User: A lone tryptophan marks the binding site on my target, an archaeal HTH asnC-type domain-containing protein. The binder is a nanobody.

Target: MKRDSKLDELDKDILRKLQHDATISYKDLAAQIGAPESTIYDRTKRLKERRIIKAMVPLLDSERLGILTTAFIRVSIEKISDIRKIAEQIAKLDEVLEVHEISGEWDILVKVKVKNNKELRNLEVEKIGTIKGIRGLYSLICIGTVKEDIRLSIK

Starting nanobody: QVQLVESGGGLVQAGGSLRLSCAASGSLFNLRSMGWYRQAPGKQRELVAAISSGGILKYADSVKGRFTISRDNAKNTVYLQMNSLKPGDTAVYYCNLVKRDGSRYLFYWGQGTQVTVSS

Backbone model:
Amino acid sequence: MKRDSKLDELDKDILRKLQHDATISYKDLAAQIGAPESTIYDRTKRLKERRIIKAMVPLLDSERLGILTTAFIRVSIEKISDIRKIAEQIAKLDEVLEVHEISGEWDILVKVKVKNNKELRNLEVEKIGTIKGIRGLYSLICIGTVKEDIRLSIK
Amino acid sequence: QVQLVESGGGLVQAGGSLRLSCAASGSLFNLRSMGWYRQAPGKQRELVAAISSGGILKYADSVKGRFTISRDNAKNTVYLQMNSLKPGDTAVYYCNLVKRDGSRYLFYWGQGTQVTVSS
């Protein structure tokens, strides 16, 4: 029996339900899907072991927490051979939510969430800009967010 | 292209003084701040002192009262006077120039100059 076989419809149904409500009990999940509870438990356990389910965490409303500024920062570096090392250093900063090595004119794209524009300037100048090998930054401050959703459409 | 050249580092006894200089040359930017950062082995680079384009001064708490940053606009040079040096001040000192134009930052760094404070 293959452990890393393709996801079947039961696996997909579990994932769809968990993305809707990750606090559902296995009993209730089994009832909703129409499958034995032990089967749902074993399948969910395998999905976690395979890291199809990478984590289960609450989604938080940043504005209600006083974290009012979302920005994307484009980063230019001096030597492309240092990109991974620099990206990993950026990724250690708590305000940084995403770090991407990108193609094109810029080298790294960073998503941040901070309290306000003053804190954004501090992060850029004193925390990111002090990393050796960074040549320049260009920030794109989000004026509004129409959609920010990490859930995947599972066909 | 901006070039930054540091000088003035060296070996000094605890309690002594050093004066670092950083001369900026090349295609200088109108809106710039200049400053000094230091990095000890195994530590992250940290701010020591900075002077904004408008002349506002900033110092790390660990150096307040001991270090003084100044600028000579005629020579495009920034200085760091370091008094009452402690072994904990031992680091490579980097000159920094930051240009800000709205949302854009450009960072220029010198090659660094070693400061070693012996007890």
């Amino acid at each position: 029996m293959k452990r890393d076989s393709k996801l079947d419809e039961l696996d997909k149904d579990i994932l769809r339900k968990l993305q809707h409500d990750a606090t559902i009990s296995y009993k209730d999940l089994a009832a909703q899907i129409g499958a034995p509870e032990s089967t749902i438990y074993d399948r969910t356990k395998r999905l976690k072991e395979r890291r199809i389910i990478k984590a289960m965490v609450p989604l938080l409303d940043s504005e209600r927490l006083g974290i009012l500024t979302t920005a994307f920062i484009r980063v230019s570096i001096e030597k492309i051979s240092d990109i991974r090392k620099i990206a990993e250093q950026i990724a250690k900063l708590d305000e940084v939510l995403e770090v991407h090595e990108i193609s094109g004119e810029w080298d790294i794209l960073v998503k941040v969430k901070v309290k306000n524009n003053k804190e954004l300037r501090n992060l850029e100048v004193e925390k990111i800009g002090t990393i050796k090998g960074i040549r320049g930054l260009y920030s794109l401050i989000c004026i509004g967010t129409v959609k920010e959703d990490i859930r995947l459409s599972i066909k | 292209q901006v070039q930054l050249v540091e000088s003035g580092g060296g070996l000094v006894q605890a309690g002594g003084s050093l004066r670092l200089s950083c001369a900026a040359s090349g295609s200088l930017f109108n809106l710039r701040s200049m400053g000094w950062y230091r990095q000890a082995p195994g530590k992250q680079r940290e701010l020591v002192a900075a002077i904004s384009s408008g002349g506002i001064l900033k110092y790390a708490d660990s150096v307040k009262g001991r270090f003084t940053i100044s600028r000579d606009n005629a020579k495009n040079t920034v200085y760091l006077q370091m008094n009452s040096l402690k072994p904990g001040d031992t680091a490579v000192y980097y000159c920094n120039l930051v240009k800000r134009d709205g949302s854009r930052y450009l960072f220029y760094w010198g090659q660094g100059t070693q400061v070693t404070v012996s007890s």

How do the two meet?

Model: Everything said here about binding, structures and outcomes alike, is computed rather than measured. Numbering runs sequentially along each chain, with no antibody scheme.

The binder's CDR3 lies along a target strand, where its Ser103, Tyr105 and Phe107 form backbone hydrogen bonds with target Ser139, Leu137 and Arg135, respectively. Tyr105 and Phe107 also reach a neighbouring target helix, while framework Tyr37 and Trp109 rest on target Thr130. Each step is compared with the parent, the best design so far.

User: Is binding to the target preserved in the K58R variant?

Model: Yes, predicted binding is essentially preserved. Binder Lys58, in CDR2, forms a salt bridge with target Glu126, and arginine forms the same bridge. Either positive side chain appears to serve, and the parent keeps lysine.

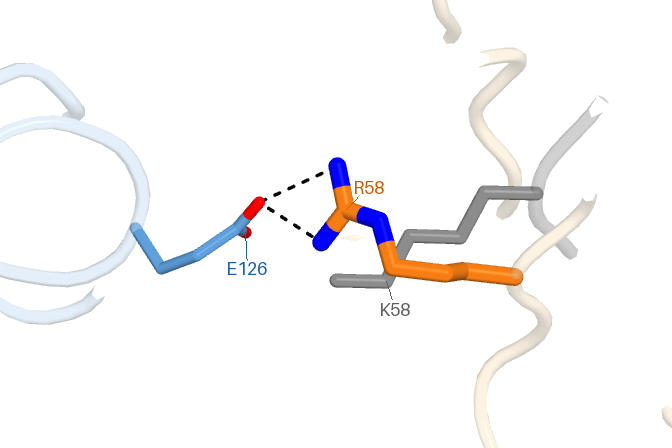
K58R beside target Glu126, with the old side chain gray, the new one orange and the target's residues blue. Here and below, any dashes link polar atoms that lie close in one sampled model; the text counts only contacts that most of the models share.

User: Is complex formation favoured or disfavoured by L106I?

Model: Neither; predicted formation is about the same. Binder Leu106, in CDR3, only grazes target Arg135 and Gly136, as does isoleucine. Moving the branch point probably matters little with so little contact. The parent stays.

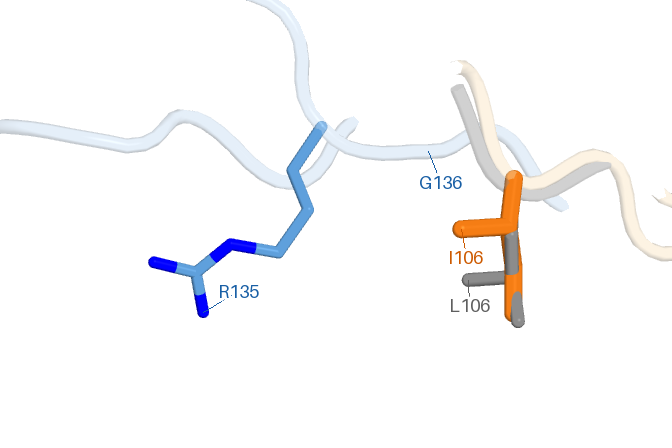
L106I near target Arg135 and Gly136.

User: Describe how S103I+Y105Q+L106Y+F107G binds compared with the parent.

Model: It is predicted to bind far more weakly, and is dropped. In the parent, Ser103 lies against target Tyr138, Tyr105 against target Glu124, Val125 and Leu137, and Phe107 against target Val125, Gly129, Gly136 and Leu137. The variant cannot be placed reliably, so its contacts are unknown. Losing both rings plausibly strips away hydrophobic packing, but no single substitution can be blamed.

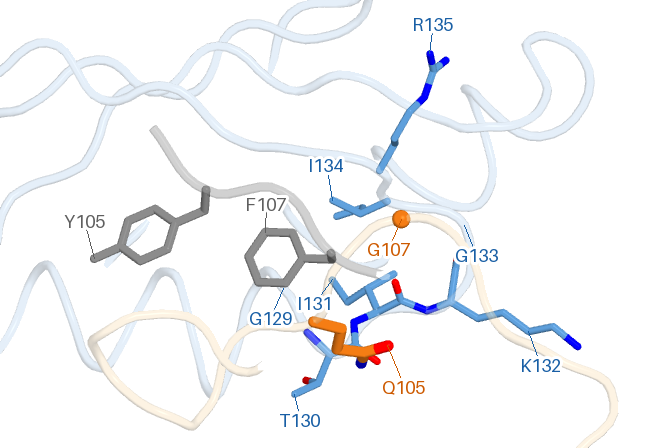
F107G and Y105Q, overlaid on the parent's pose, with target residues Gly129 through Arg135.

User: Is L106H tolerated without loss of affinity?

Model: Yes, with predicted affinity about unchanged. Histidine, like leucine, just brushes target Arg135 and Gly136. Elsewhere, binder Arg104 gains contact with the target's tryptophan, Trp106, and binder Tyr105 gains a hydrogen bond to target Glu124. These bring no evident benefit, so the parent stands.

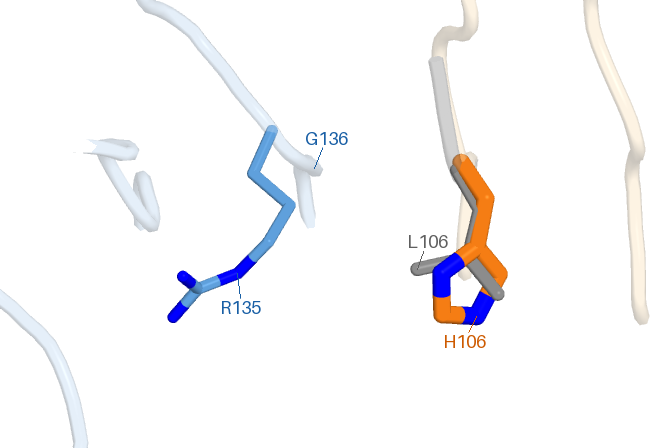
L106H near target Arg135 and Gly136.

User: Is S103N an upgrade over the parent for binding?

Model: Yes, it's a predicted upgrade. Binder Ser103 rests on target Tyr138 and hydrogen-bonds with target Ser139. Asparagine keeps the Tyr138 contact and the backbone pairing, while also packing against Ser139 and bonding to its backbone through the side chain. The longer amide probably reaches the strand's edge more readily. S103N is carried forward.

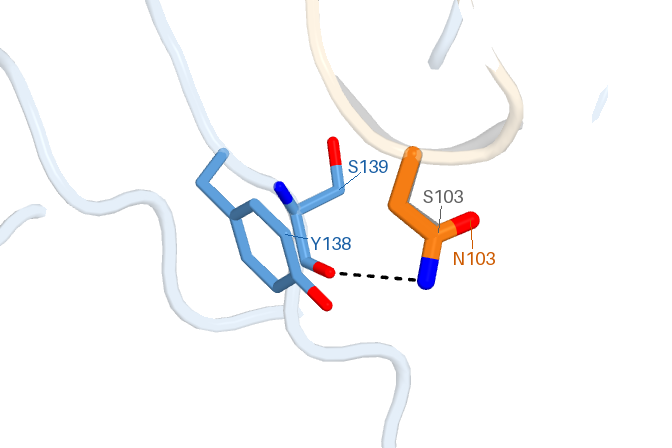
S103N with target Tyr138 and Ser139.

User: Is binding preserved in the R104N+Y105F+L106V+F107I variant?

Model: No, predicted binding is greatly reduced. The parent's Arg104 leans on target Tyr138, its Tyr105 spans helix and strand, and its Phe107 sits against target Gly129, Ile134, Gly136 and Leu137. No dependable arrangement emerges for the variant. Branched isoleucine may be a poor replacement for a flat ring, though this step cannot separate the substitutions. None is kept.

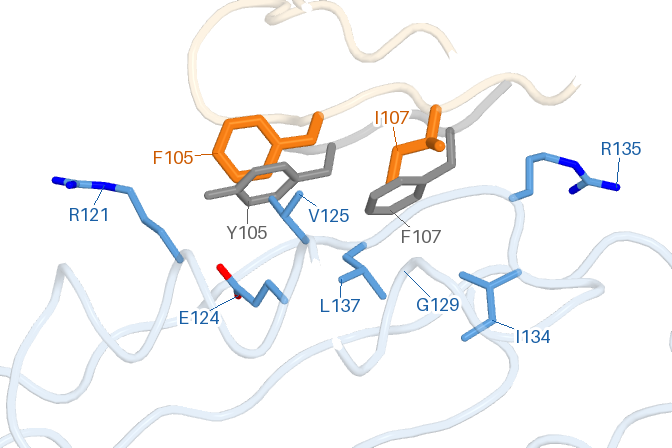
Y105F and F107I, overlaid on the parent's pose, with target residues including Glu124, Val125, Gly129 and Leu137.

User: Is complex formation favoured or disfavoured by R100K+N103Y+R104K+F107L?

Model: Strongly disfavoured in the prediction, so the parent stays. Binder Arg100 sits near the like-charged target Arg121, and lysine retains that charge. The other substitutions alter the residues on target Tyr138 and again remove the binder's Phe107 ring. That loss is shared with the earlier large drops, which is suggestive, but the variant's placement is too uncertain for contacts to explain the result.

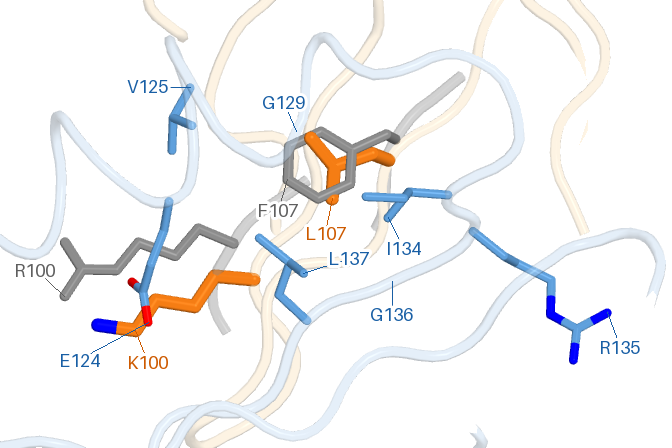
F107L and R100K with target residues including Glu124, Val125, Gly129 and Leu137.

User: How does F107Y bind compared with the parent?

Model: It is expected to bind far more weakly. Binder Phe107 fits against target Gly129, Ile134, Gly136 and Leu137, and adding just a hydroxyl leaves no trustworthy model of the complex. Glycines let a ring come close to the backbone, so there may be neither room nor a hydrogen-bond partner for a polar tip. Phenylalanine stays.

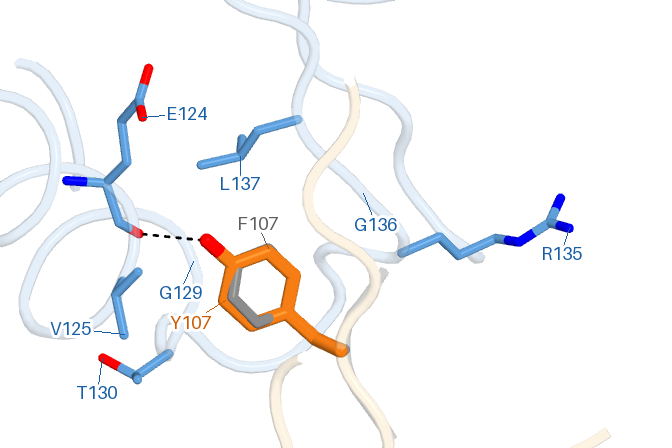
F107Y with target residues including Val125, Gly129, Gly136 and Leu137.

User: Is R32Y tolerated without loss of affinity?

Model: Yes, and predicted affinity even improves. Binder Arg32, in CDR1, has no consistent contact with the target, whereas tyrosine settles against Val125 on the target helix. Binder Arg104 also picks up target Trp106. The ring probably covers nonpolar surface, and removing a positive charge near target Arg121 may help too. R32Y joins S103N in the parent.

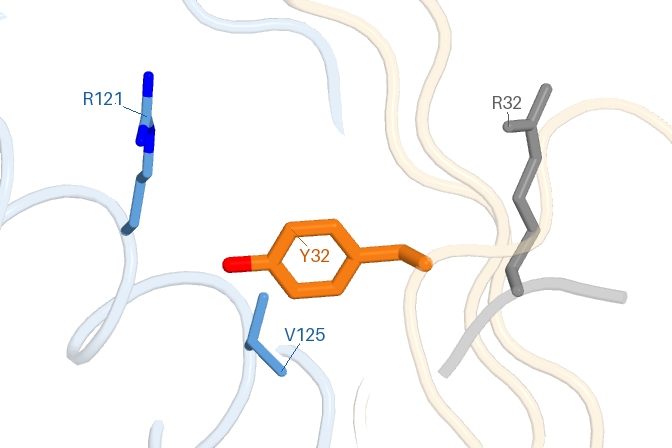
R32Y with target Arg121 and Val125.

User: Is Y105F an upgrade over the parent?

Model: No, it's a sideways move in predicted binding. Phenylalanine keeps the packing against target Glu124 and Val125 and the backbone bond to target Leu137, although it no longer packs against that leucine. The hydroxyl seems dispensable here. The parent retains Tyr105.

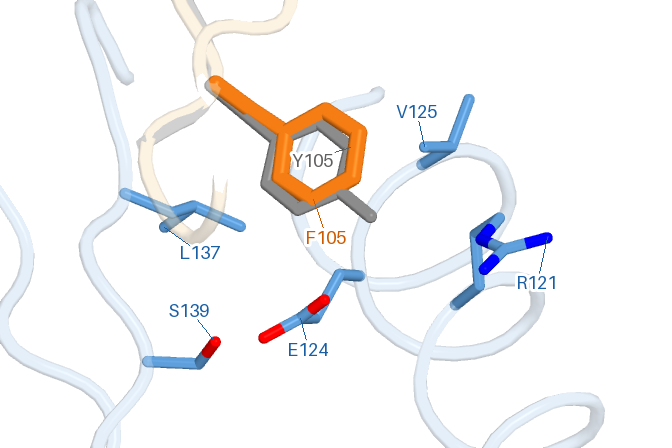
Y105F with target Arg121, Glu124, Val125, Leu137 and Ser139.

User: Is binding preserved in the L106M variant?

Model: Yes, modelled binding is essentially preserved. Flexible methionine lies against target Arg135, which leucine only skims. An added contact evidently need not be a useful one, and the parent is unchanged.

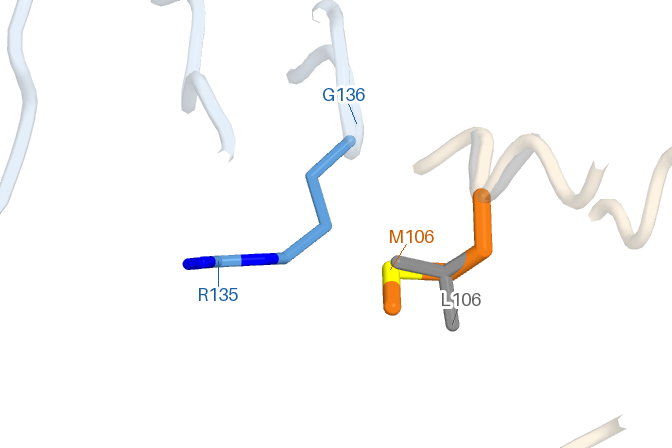
L106M near target Arg135 and Gly136.

User: Is complex formation favoured or disfavoured by F29E+K99L+Y105F+L106D?

Model: Neither, according to the prediction. Binder positions 29, in CDR1, and 99, in CDR3, make no lasting target contact before or after. Binder Phe105 behaves as it does alone, and Asp106 hardly engages target Arg135 despite their opposite charges. This set is not carried forward.

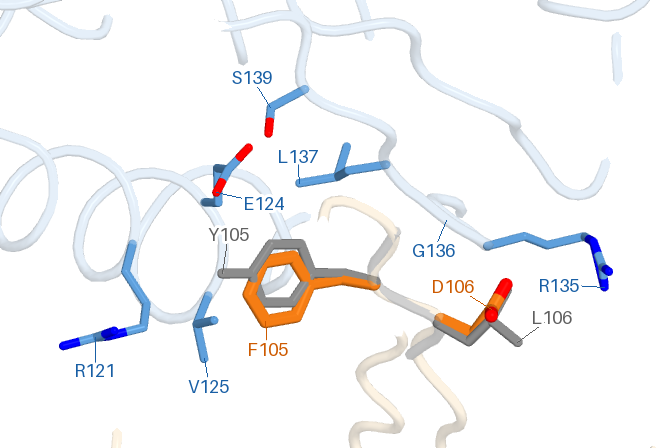
Y105F and L106D with target residues including Glu124, Val125, Arg135 and Leu137.

User: Describe how F29R+V98I+Y105F+L106D binds compared with the parent.

Model: It is predicted to bind more tightly, and becomes the parent. Binder Phe105 now packs against target Arg121 as well as Glu124 and Val125. Binder Arg29 has no stable contact, Ile98 in CDR3 grazes target Val125 as valine does, and Asp106 stays peripheral. Binder Asn103, Arg104 and Phe107 lose packing with target Ser139, Trp106 and Val125, respectively.

Y105F and L106D also appear in the previous, neutral step, which hints that the differences at binder positions 29, 98 and 99 matter. None is isolated, however, and the contacts do not clearly explain the gain.

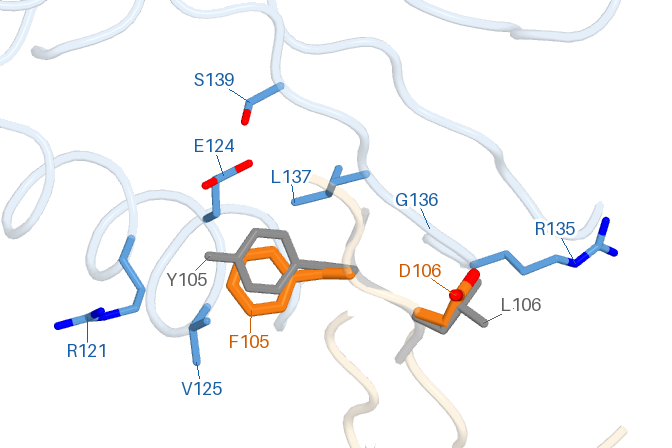
Y105F and L106D with target residues including Arg121, Glu124, Val125 and Arg135.

User: Is F107R tolerated without loss of affinity?

Model: No, much of the predicted affinity is lost. Arginine keeps the backbone bond to target Arg135, touches target Gly129 and adds hydrogen bonds to the backbone of target Val125 and Gly129. However, the ring's packing along the target strand disappears. Binder Tyr32 also loses target Arg121 and Val125, and binder Phe105 loses target Glu124. The new polar bonds apparently cannot replace a close nonpolar fit, and Phe107 stays.

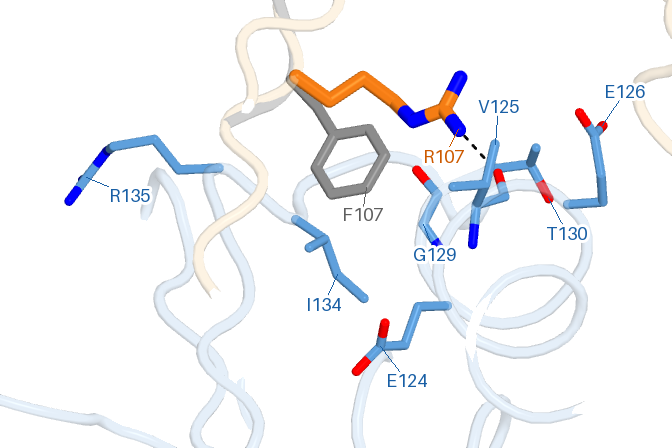
F107R with target residues including Val125, Gly129 and Arg135.

User: Is N103Q an upgrade over the parent?

Model: No, predicted binding moves sideways. Glutamine reproduces asparagine's contact with target Tyr138 and its hydrogen bonding to the backbone of target Ser139. Either amide seems to suit this spot, and the parent keeps Asn103.

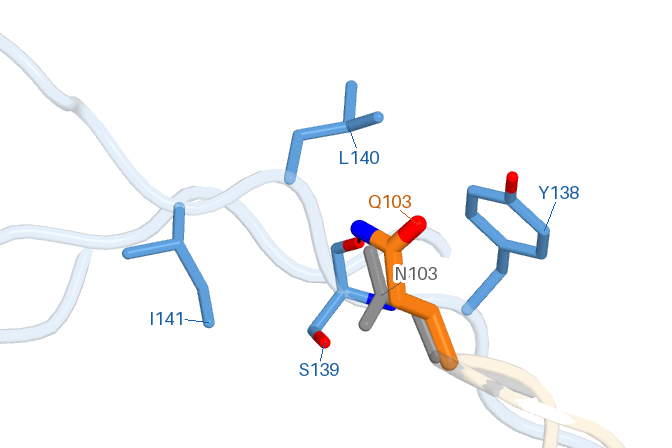
N103Q with target Tyr138, Ser139, Leu140 and Ile141.

User: Is binding preserved in the Y32R+R100Y+F105L+D106E variant?

Model: No, predicted binding is reduced, and the parent stands. Binder position 32 trades packing against target Arg121 and Val125 for a positive charge near Arg121. Binder Tyr100 removes a similar charge conflict but scarcely reaches that arginine. Binder Leu105 still contacts target Glu124 and Val125, exchanging Arg121 for Leu137, and binder Glu106 remains marginal. Undoing R32Y is a plausible cause, given its effect alone, though the other substitutions may contribute.

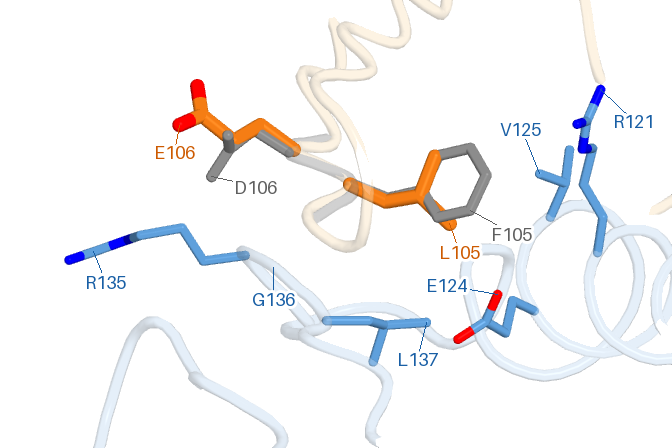
F105L and D106E with target residues including Arg121, Val125, Arg135 and Leu137.

User: Which design is best overall?

Model: The one carrying F29R+R32Y+V98I+S103N+Y105F+L106D. It is predicted to bind far better than the starting nanobody, with moderate confidence in the modelled interface.

Final nanobody: QVQLVESGGGLVQAGGSLRLSCAASGSLRNLYSMGWYRQAPGKQRELVAAISSGGILKYADSVKGRFTISRDNAKNTVYLQMNSLKPGDTAVYYCNLIKRDGNRFDFYWGQGTQVTVSS

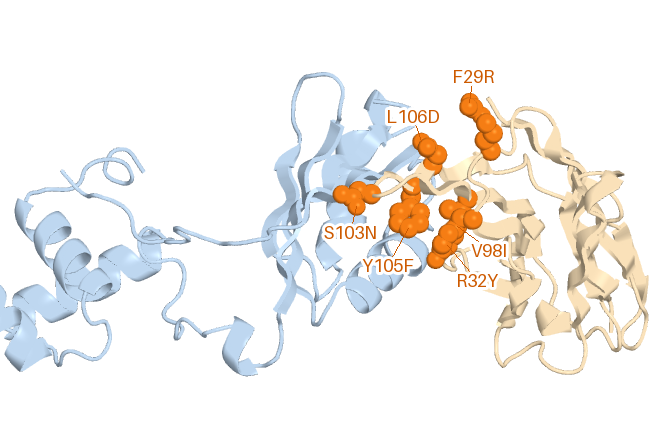
The whole final complex, with the target pale blue, the binder pale orange and side chains that differ from the start as orange spheres.

User: What does this target want from a binder?

Model: The predictions favour a CDR3 that pairs with the target strand through the backbone of binder positions 103, 105 and 107. They favour phenylalanine at 107, against target Gly129, Gly136 and Leu137; phenylalanine or tyrosine at 105, against the helix; and an amide at 103, beside target Tyr138 and Ser139. In CDR1, tyrosine at 32 adds cover over target Val125.

Lysine or arginine at binder position 58 pairs with target Glu126, while binder position 106 accepts varied side chains. Binder Arg29 and Ile98 belong to the best design, but their separate value is unknown.

The predictions argue against arginine at binder position 32, near target Arg121, and above all against replacing binder Phe107. Every variant lacking it fares far worse, even the one that changes it only to tyrosine.